Researcher: What is the target, and what does it look like where the binder sits?

Modeller: It is a PD-(D/E)XK endonuclease-like domain-containing protein from a Gammaproteobacteria bacterium, and the sequence modelled may be just one domain of it. The site is mostly strand, with Phe10, Asp12, Thr16, Trp18, Ile20, Tyr22, Arg63, Tyr67 and the run from Gly72 to Glu76. A helix adds Leu32, Glu33 and Leu36, and loops add Ala14, Pro69, Leu70 and Leu71. So a greasy, aromatic patch lies beside charged residues of both signs.

Researcher: Here are the two starting sequences, with residues numbered sequentially along each chain.
Target: MRSVVIDRCFVDEAGTRWVIDYKTSRHEGGSLESFLEQEMQRYQGQLAGYVALGRALGPQPVRAALYFPLLGAFRELS
Starting nanobody: EVQLLESGGGLVQAGDSLRLSCAASGRTSRIQTMGWFRQAPGKEREFVAAIFVRIDITYYADSVKGRFTISRDNAKNTVYLQMNSLKPEDTAIYYCAAIRRGGKVTFVGAGHYDYWGQGTQVTVSS

Backbone model:
């Protein structure tokens, strides 16, 4: 992969650098919380890469997350 | 602590518009998400709309999408619910709610919300 596409990367007014990727995943049954936990595990390597990229952009503390617009769910990498 | 105060409810006719406000006070820097739920007589409380206050991410229930808009004014620690094309089915007590900082947000899940207002009545007559 030649580059990483991040849907939103910015510094908020509190000085936090956000790195957020949007996932169009759907959920059609079972526990929503279990599904979201599995998705975070599935993408944890990608999220770790986003944190590294964010730290390279500047000195601000970095918070990385996935947003699932079809589910209304926001999950931050701890 | 955080307190939430709703205002702007009232009696309107079908097709009218109404804007609800929810002012947050106290330790508002700990608020990550604000949203609106509603409860009609004899029904369970249901999700209406929410906004992630620092990032401007919004989410709407299907029943209000295209008619309602949630917005924020961070200088006033206030969120608004602009309700257009109101229907009798929108009649309910509207509750403001907030999620504290924690990184796990599911907008529609009432159990994720840490703070709740006392509610404001919206009545839509036909």
């Amino acid at each position: 992969m030649r580059s990483v596409v991040i849907d939103r990367c910015f510094v908020d007014e509190a000085g936090t650098r956000w790195v957020i990727d949007y996932k169009t995943s759907r959920h059609e049954g079972g526990s929503l919380e279990s599904f979201l936990e599995q998705e975070m595990q599935r993408y944890q390597g990608q999220l770790a890469g986003y944190v590294a990229l964010g730290r390279a952009l500047g000195p601000q503390p970095v918070r990385a997350a996935l947003y699932f617009p079809l589910l209304g769910a926001f999950r931050e990498l701890s | 602590e955080v307190q939430l105060l709703e205002s702007g409810g009232g009696l309107v006719q079908a097709g009218d518009s109404l804007r609800l406000s929810c002012a947050a006070s106290g330790r508002t820097s700990r608020i990550q998400t604000m949203g609106w739920f509603r409860q009609a007589p004899g029904k369970e409380r249901e999700f209406v709309a929410a906004i992630f206050v620092r990032i401007d991410i919004t989410y709407y229930a299907d029943s209000v999408k295209g008619r309602f808009t949630i917005s924020r004014d961070n200088a006033k620690n206030t969120v608004y619910l602009q309700m257009n094309s109101l229907k009798p089915e929108d009649t309910a007590i509207y509750y403001c709610a907030a999620i504290r900082r924690g990184g796990k947000v599911t907008f529609v899940g009432a159990g994720h919300y840490d703070y709740w207002g006392q509610g404001t009545q919206v009545t839509v007559s036909s």

Modeller: Two of the nanobody's loops do the work in the starting model. In CDR2, binder Phe52, Ile55 and Ile57 cover the greasy patch: Phe52 on target Trp18 and Phe74, Ile55 on Phe10, Trp18 and Phe74, and Ile57 on Tyr67 and Phe74. Binder Arg54 forms a salt bridge with target Asp12 and a hydrogen bond to Thr16, though it also lies near Arg63, which has the same charge. Binder Tyr59 rests on Gly72. In CDR3, Lys104 lies against target Arg75, Val105 pairs backbone to backbone with Phe74 and also contacts it through its side chain, Thr106 hydrogen-bonds to Arg75, and Phe107 covers Tyr67 and Gly72 while pairing with Gly72 through its backbone.

Researcher: How solid is all this?

Modeller: Every structure and every binding outcome we discuss is computed, and none has been measured.

Researcher: Start in CDR3. Does the p.Phe107Gln mutant bind the target more tightly than the parent sequence does?

Modeller: No, less tightly, by prediction, so the parent sequence stays. Phe107 covers target Tyr67 and Gly72. Gln107 still touches Gly72 and keeps the backbone pairing there, but it meets Tyr67 through a hydrogen bond instead of greasy contact. A likely reason is that a polar side chain suits this spot less well than an aromatic one.

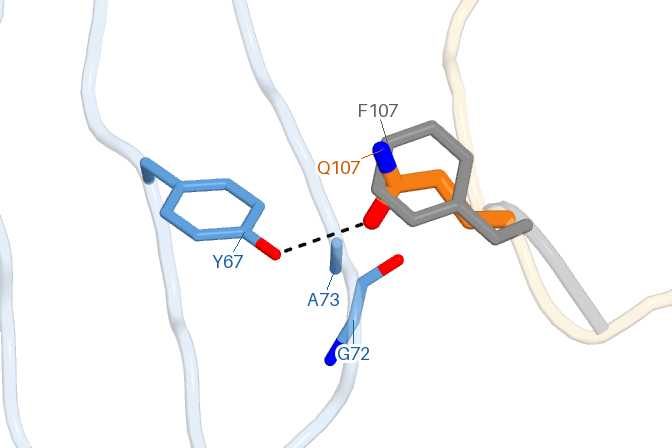
Close-up of p.Phe107Gln, with the old side chain gray, the new one orange and the target's Tyr67, Gly72 and Ala73 blue. In every panel, a dashed line is a polar contact in that particular model; only those that persist from model to model count as bonds in the text.

Researcher: What verdict would you give p.Thr106Ser, one position earlier, for binding the target?

Modeller: Unfavourable; predicted binding goes down by a large margin, and the substitution is dropped. In the parent sequence Thr106 hydrogen-bonds to target Arg75. With Ser106 the model no longer settles on a trustworthy arrangement, so there are no new contacts to read. Serine keeps the hydroxyl and loses only a methyl group, and nothing here explains why so small a change should cost so much.

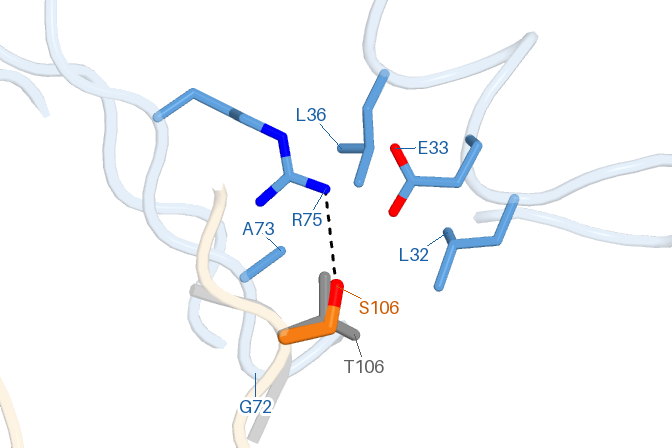
Close-up of p.Thr106Ser beside the target's Leu32, Glu33, Leu36, Gly72, Ala73 and Arg75.

Researcher: Over to CDR2. Is p.Ile55Tyr likely to be harmful to binding?

Modeller: Yes, likely harmful, according to the prediction, and the parent sequence is kept. Ile55 sits against target Phe10, Trp18 and Phe74. Tyr55 holds on to Phe10 and Trp18, adds Asp12, and gains hydrogen bonds to Trp18 and, through its own backbone, to Arg8. It gives up Phe74, however. Elsewhere, binder Arg54 loses its hydrogen bond to Thr16 and moves away from Arg63, and binder Ile57 loses Phe74. One inference is that the bulkier, more polar tyrosine fits this greasy spot poorly, so that extra hydrogen bonds do not make up for it.

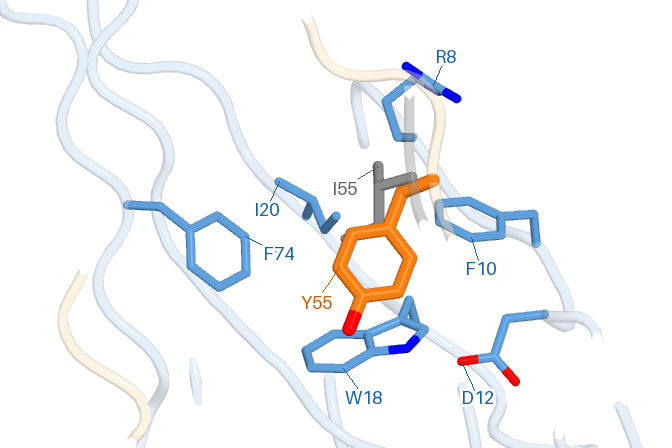
Close-up of p.Ile55Tyr beside the target's Arg8, Phe10, Asp12, Trp18, Ile20 and Phe74.

Researcher: Same position, smaller ring. Tell me whether p.Ile55His leaves the binder binding the target better or worse than the parent sequence.

Modeller: Worse, by prediction, so isoleucine remains at 55. Of the three target residues that Ile55 touches, His55 keeps only Phe10; Trp18 and Phe74 are lost. The knock-on changes match those of the tyrosine mutant: binder Arg54 loses Thr16 and its closeness to Arg63, and binder Ile57 loses Phe74. Histidine is more polar than isoleucine, which probably makes it a weaker partner for these aromatic residues.

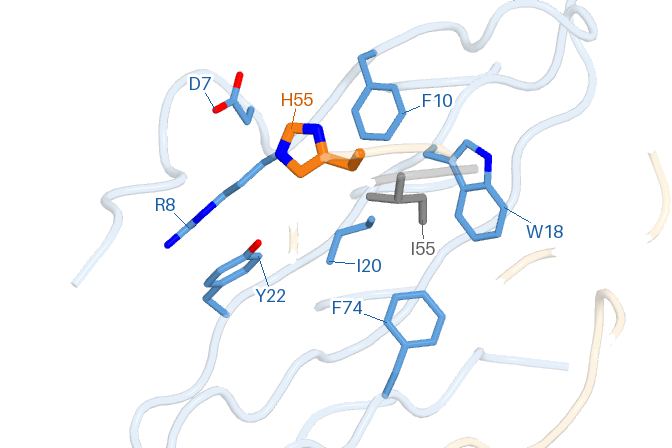
Close-up of p.Ile55His beside the target's Phe10, Trp18, Phe74 and their neighbours.

Researcher: Back to 106, now with a long greasy side chain. Rate p.Thr106Met: helps, hurts, or neutral?

Modeller: Hurts, the model predicts, and the parent sequence carries on unchanged. The hydrogen bond from Thr106 to target Arg75 disappears, and Met106 lies against Leu32 and Ala73 instead. The trade is a polar contact for greasy ones, and here it comes out behind. Losing the link to Arg75 may contribute, but one mutant can't establish that.

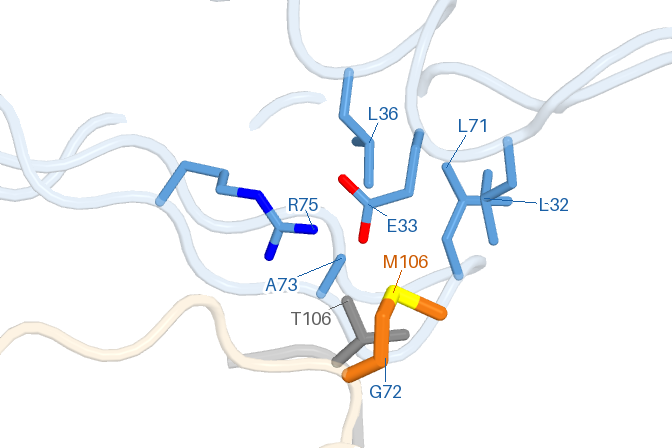
Close-up of p.Thr106Met beside the target's Leu32, Ala73, Arg75 and their neighbours.

Researcher: After p.Phe107Val, how well does this binder bind?

Modeller: Probably about as well as before, so there is no reason to replace the parent sequence. Val107 is too small to keep the contact with target Tyr67, but it still touches Gly72 and keeps the backbone pairing. Around it, binder Phe52 picks up Tyr67, while binder Ile57 swaps Phe74 for Tyr22. The side chain stays nonpolar, and the new Phe52 contact may offset the one lost at 107.

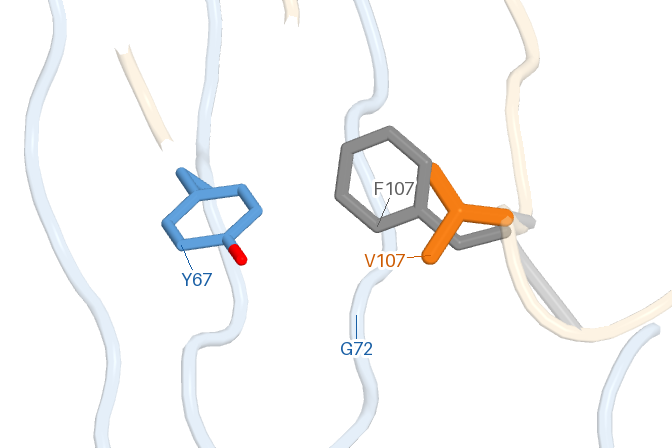
Close-up of p.Phe107Val beside the target's Tyr67 and Gly72.

Researcher: Now the end of the CDR2 contact surface. Does the p.Tyr59Phe mutant bind the target more tightly than the parent sequence does?

Modeller: No, just as tightly, by prediction, and tyrosine stays. Tyr59 touches only target Gly72. Phe59 keeps that contact and adds Leu71. The substitution removes a hydroxyl that makes no listed contact with the target, so a flat result is reasonable.

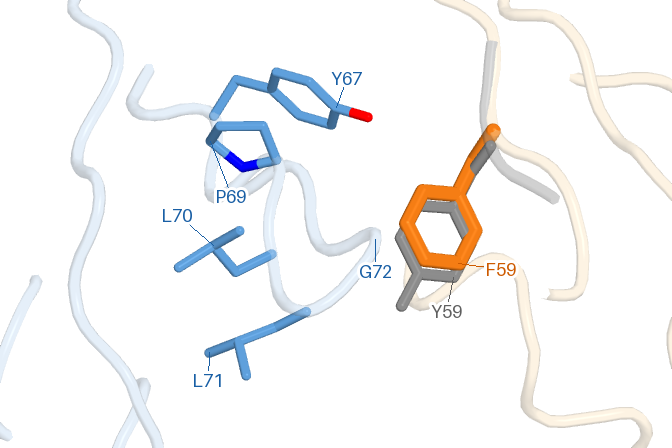
Close-up of p.Tyr59Phe beside the target's Leu71, Gly72 and nearby loop residues.

Researcher: What verdict would you give p.Ile57Met for binding the target?

Modeller: Unfavourable; predicted binding goes down, and the parent sequence holds. The direct contacts would not have told you so. Ile57 touches target Tyr67 and Phe74, and Met57 keeps both and adds Tyr22. The visible loss is at binder Arg54, which gives up its hydrogen bond to Thr16 and its closeness to Arg63. Methionine is more flexible than isoleucine, which may carry a cost, but the contacts themselves don't settle the matter.

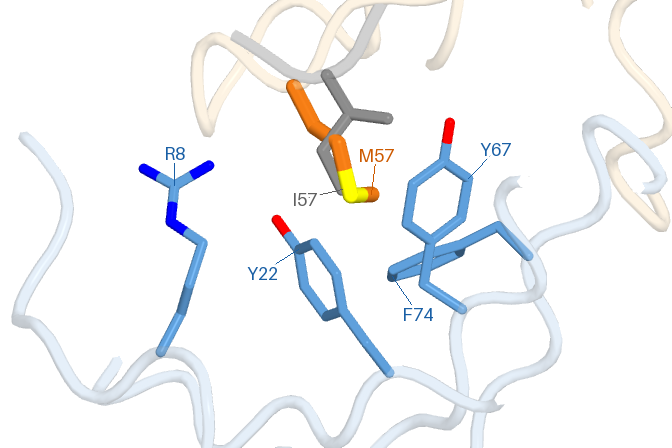
Close-up of p.Ile57Met beside the target's Arg8, Tyr22, Tyr67 and Phe74.

Researcher: Position 59 again, this time without a ring. Is p.Tyr59Gln likely to be harmful to binding?

Modeller: No, likely neutral, on the model's reckoning, so the parent sequence is retained. Gln59 still touches target Gly72 and gains two hydrogen bonds, one to Tyr67 and one to the backbone of Pro69. Against that, binder Phe107 loses its contact with Tyr67, and binder Arg54 is no longer close to Arg63. The gains and losses may roughly cancel.

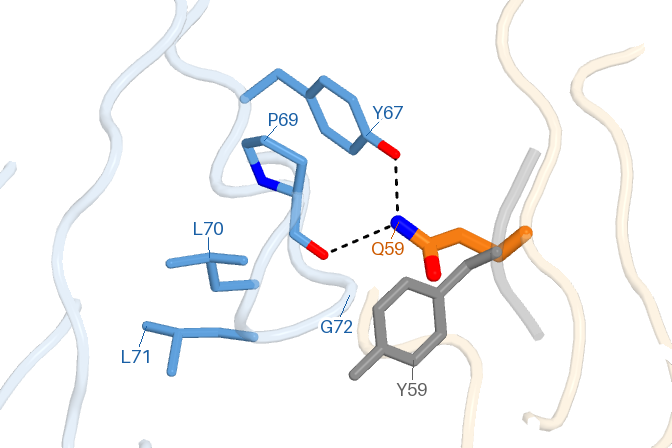
Close-up of p.Tyr59Gln beside the target's Tyr67, Pro69, Gly72 and nearby loop residues.

Researcher: Tell me whether p.Phe107Tyr leaves the binder binding the target better or worse than the parent sequence.

Modeller: Worse, by prediction, so phenylalanine stays. The listed contacts are the same before and after: Tyr67, Gly72 and the backbone pairing with Gly72. What differs is the added hydroxyl, which finds no hydrogen bond with the target. Together with the glutamine result, this suggests that a polar group is unwelcome at 107, though that is an inference.

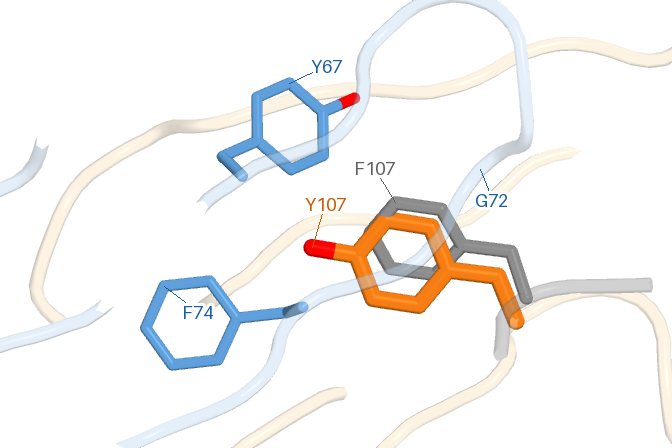
Close-up of p.Phe107Tyr beside the target's Tyr67, Gly72 and Phe74.

Researcher: And with an aliphatic chain there? Rate p.Phe107Leu: helps, hurts, or neutral?

Modeller: Neutral, as predicted, and not carried forward. Leu107 behaves much like Val107. It loses target Tyr67 but keeps Gly72 and the backbone pairing, and binder Ile57 loses Phe74. Staying nonpolar seems to matter more at 107 than keeping an aromatic ring.

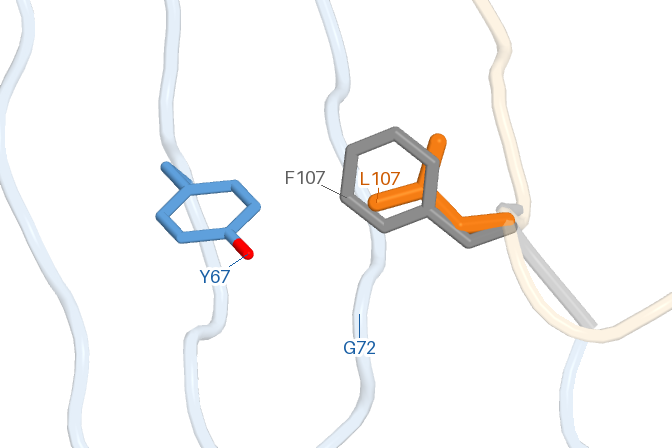
Close-up of p.Phe107Leu beside the target's Tyr67 and Gly72.

Researcher: Return to 55, with a charge. After p.Ile55Glu, how well does this binder bind?

Modeller: Probably much less well than before, and the parent sequence stays. Ile55 touches Phe10, Trp18 and Phe74 on the target, all aromatic. With Glu55 the model finds no arrangement it can stand behind, so no replacement contacts can be described. The likely reason is that a negative charge is badly placed against a greasy surface.

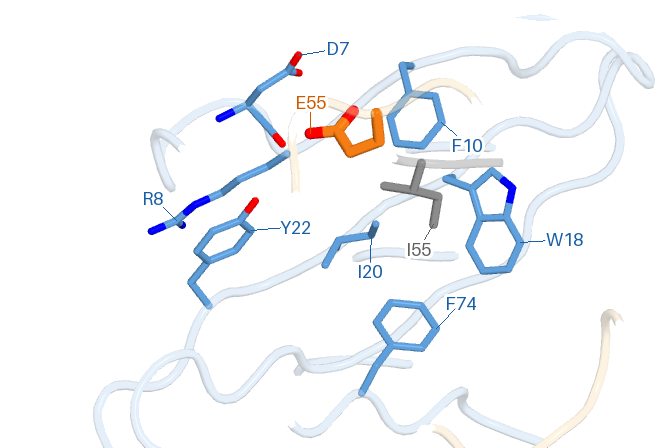
Close-up of p.Ile55Glu beside the target's Phe10, Trp18, Phe74 and their neighbours.

Researcher: Does the p.Phe52Trp mutant bind the target more tightly than the parent sequence does?

Modeller: No, less tightly, by prediction, so phenylalanine is kept. Trp52 holds both of Phe52's partners, target Trp18 and Phe74, and adds Ile20. Its neighbours pay for it: binder Ile55 loses Trp18, binder Ile57 loses Phe74, and binder Arg54 loses its hydrogen bond to Thr16. The larger ring system probably crowds the residues beside it.

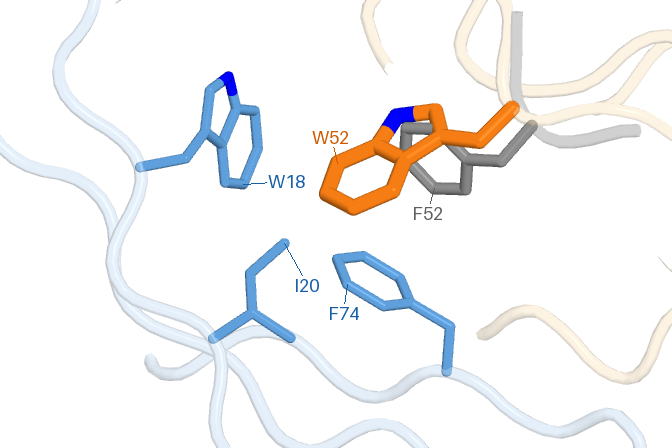
Close-up of p.Phe52Trp beside the target's Trp18, Ile20 and Phe74.

Researcher: What verdict would you give p.Gly103Ala, in CDR3, for binding the target?

Modeller: Neutral; predicted binding is flat, and the parent sequence stands. Neither Gly103 nor Ala103 makes a lasting contact with the target, so an added methyl group has little to act on.

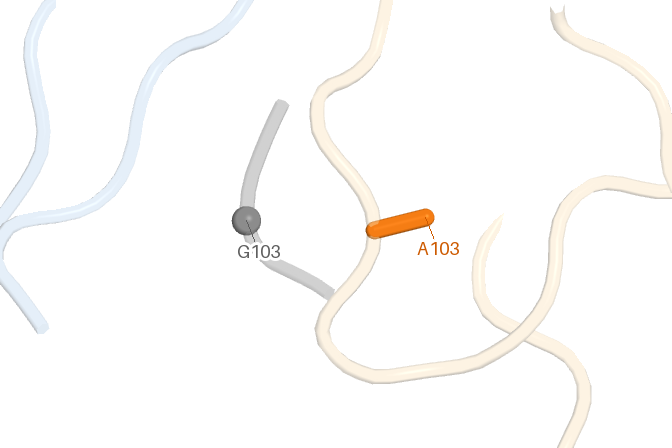
Close-up of p.Gly103Ala, with the old binder laid onto the new pose and no target residue near enough to draw.

Researcher: Next door, a charge reversal. Is p.Lys104Asp likely to be harmful to binding?

Modeller: No, likely beneficial, by prediction, and it becomes the new parent sequence. Lys104 lies against target Arg75, positive beside positive. Asp104 stays against Arg75 and forms a salt bridge with it. There is a price at binder Arg54, which still touches Asp12 but loses its salt bridge there, along with the hydrogen bond to Thr16 and the closeness to Arg63. The simplest inference is that opposite charges at Arg75 are worth more than what Arg54 gives up.

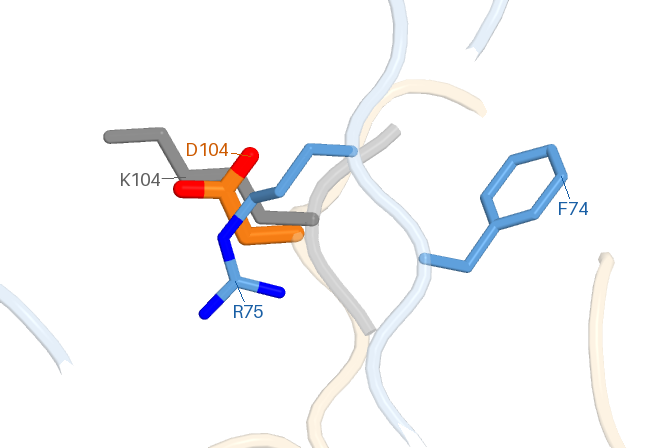
Close-up of p.Lys104Asp beside the target's Phe74 and Arg75.

Researcher: So Asp104 is now in the background. Tell me whether p.Thr106Ile leaves the binder binding the target better or worse than that parent sequence.

Modeller: Neither; predicted binding looks about equal, so threonine stays alongside Asp104. Ile106 loses the hydrogen bond to target Arg75 and lies against Leu32 and Leu36. Binder Val105 also loses its backbone hydrogen bond to Arg75. Greasy contact with the helix may make up for these losses. Methionine also reached Leu32 and did worse, but it was tried with Lys104 in place, so the two aren't a clean comparison.

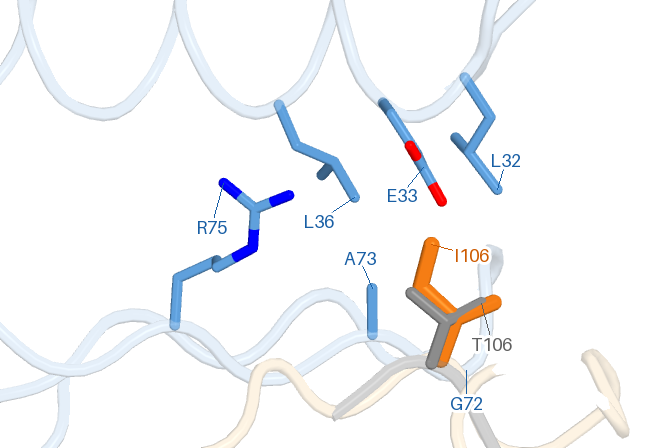
Close-up of p.Thr106Ile beside the target's Leu32, Leu36, Arg75 and their neighbours.

Researcher: Another charge reversal in CDR3, still with Asp104 present. Rate p.Arg101Glu: helps, hurts, or neutral?

Modeller: Helps, the model predicts, and it is carried forward. In the parent sequence Arg101 lies close to target Arg63, two positive charges together. Glu101 forms a salt bridge with Arg63 instead. Binder Arg54 also recovers its salt bridge with Asp12 and its hydrogen bond to Thr16, and again lies near Arg63, while binder Ile57 loses Phe74. Replacing a like charge with an opposite one is the likely reason for the gain.

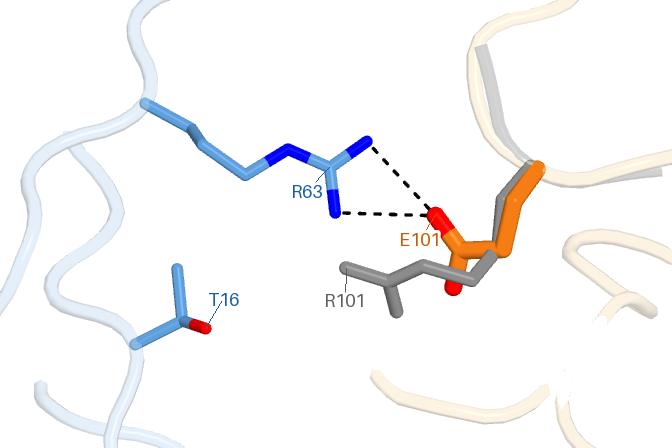
Close-up of p.Arg101Glu beside the target's Thr16 and Arg63.

Researcher: Which sequence comes out best overall?

Modeller: This last mutant, with Asp104 and Glu101 together. It is predicted to bind far better than the starting nanobody, though the model is only moderately confident in its interface. Binder Thr106 and His112 now also hydrogen-bond to target Glu33, contacts that can't be assigned to either substitution alone.
Final nanobody: EVQLLESGGGLVQAGDSLRLSCAASGRTSRIQTMGWFRQAPGKEREFVAAIFVRIDITYYADSVKGRFTISRDNAKNTVYLQMNSLKPEDTAIYYCAAIREGGDVTFVGAGHYDYWGQGTQVTVSS

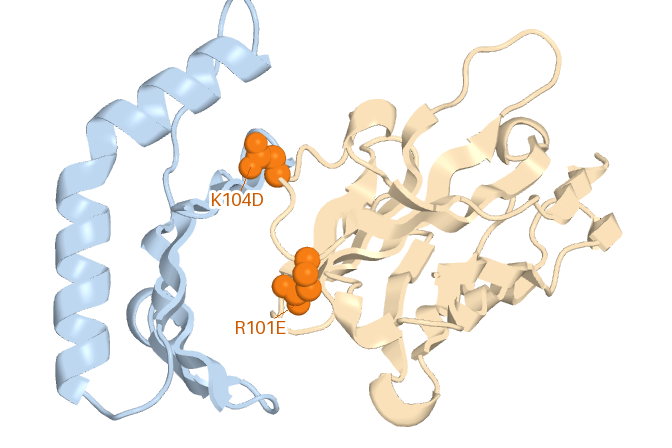
The whole final complex, target pale blue and binder pale orange, with the substituted side chains Glu101 and Asp104 as orange spheres.

Researcher: Then what does this target want from a binder?

Modeller: The predictions favor negative charge in CDR3 facing the target's two arginines: Asp104 for Arg75 and Glu101 for Arg63. A positive side chain at either position is best avoided, although Glu101 was only tried with Asp104 already there. In CDR2 they favor a compact, nonpolar residue at 55, against Phe10, Trp18 and Phe74. Tyrosine and histidine cost binding there, and glutamate costs far more. Phenylalanine at 52 and isoleucine at 57 are each preferred to the one bulkier or more flexible alternative tried, so extra contacts from a new side chain are no guarantee of a gain.

Position 107 wants a nonpolar side chain. Phenylalanine, leucine and valine come out about equal, while glutamine and tyrosine fall behind, even though the backbone pairing with Gly72 survives in every case. Position 59 is tolerant, since phenylalanine and glutamine both match tyrosine, and alanine for glycine at 103 changes little. Position 106 is the least understood. Threonine is the safe choice, serine is predicted to be very poor and methionine poor, and isoleucine holds level only in the Asp104 background. Arg54 is worth keeping for its links to Asp12 and Thr16, but it was never varied itself, so its importance remains an inference.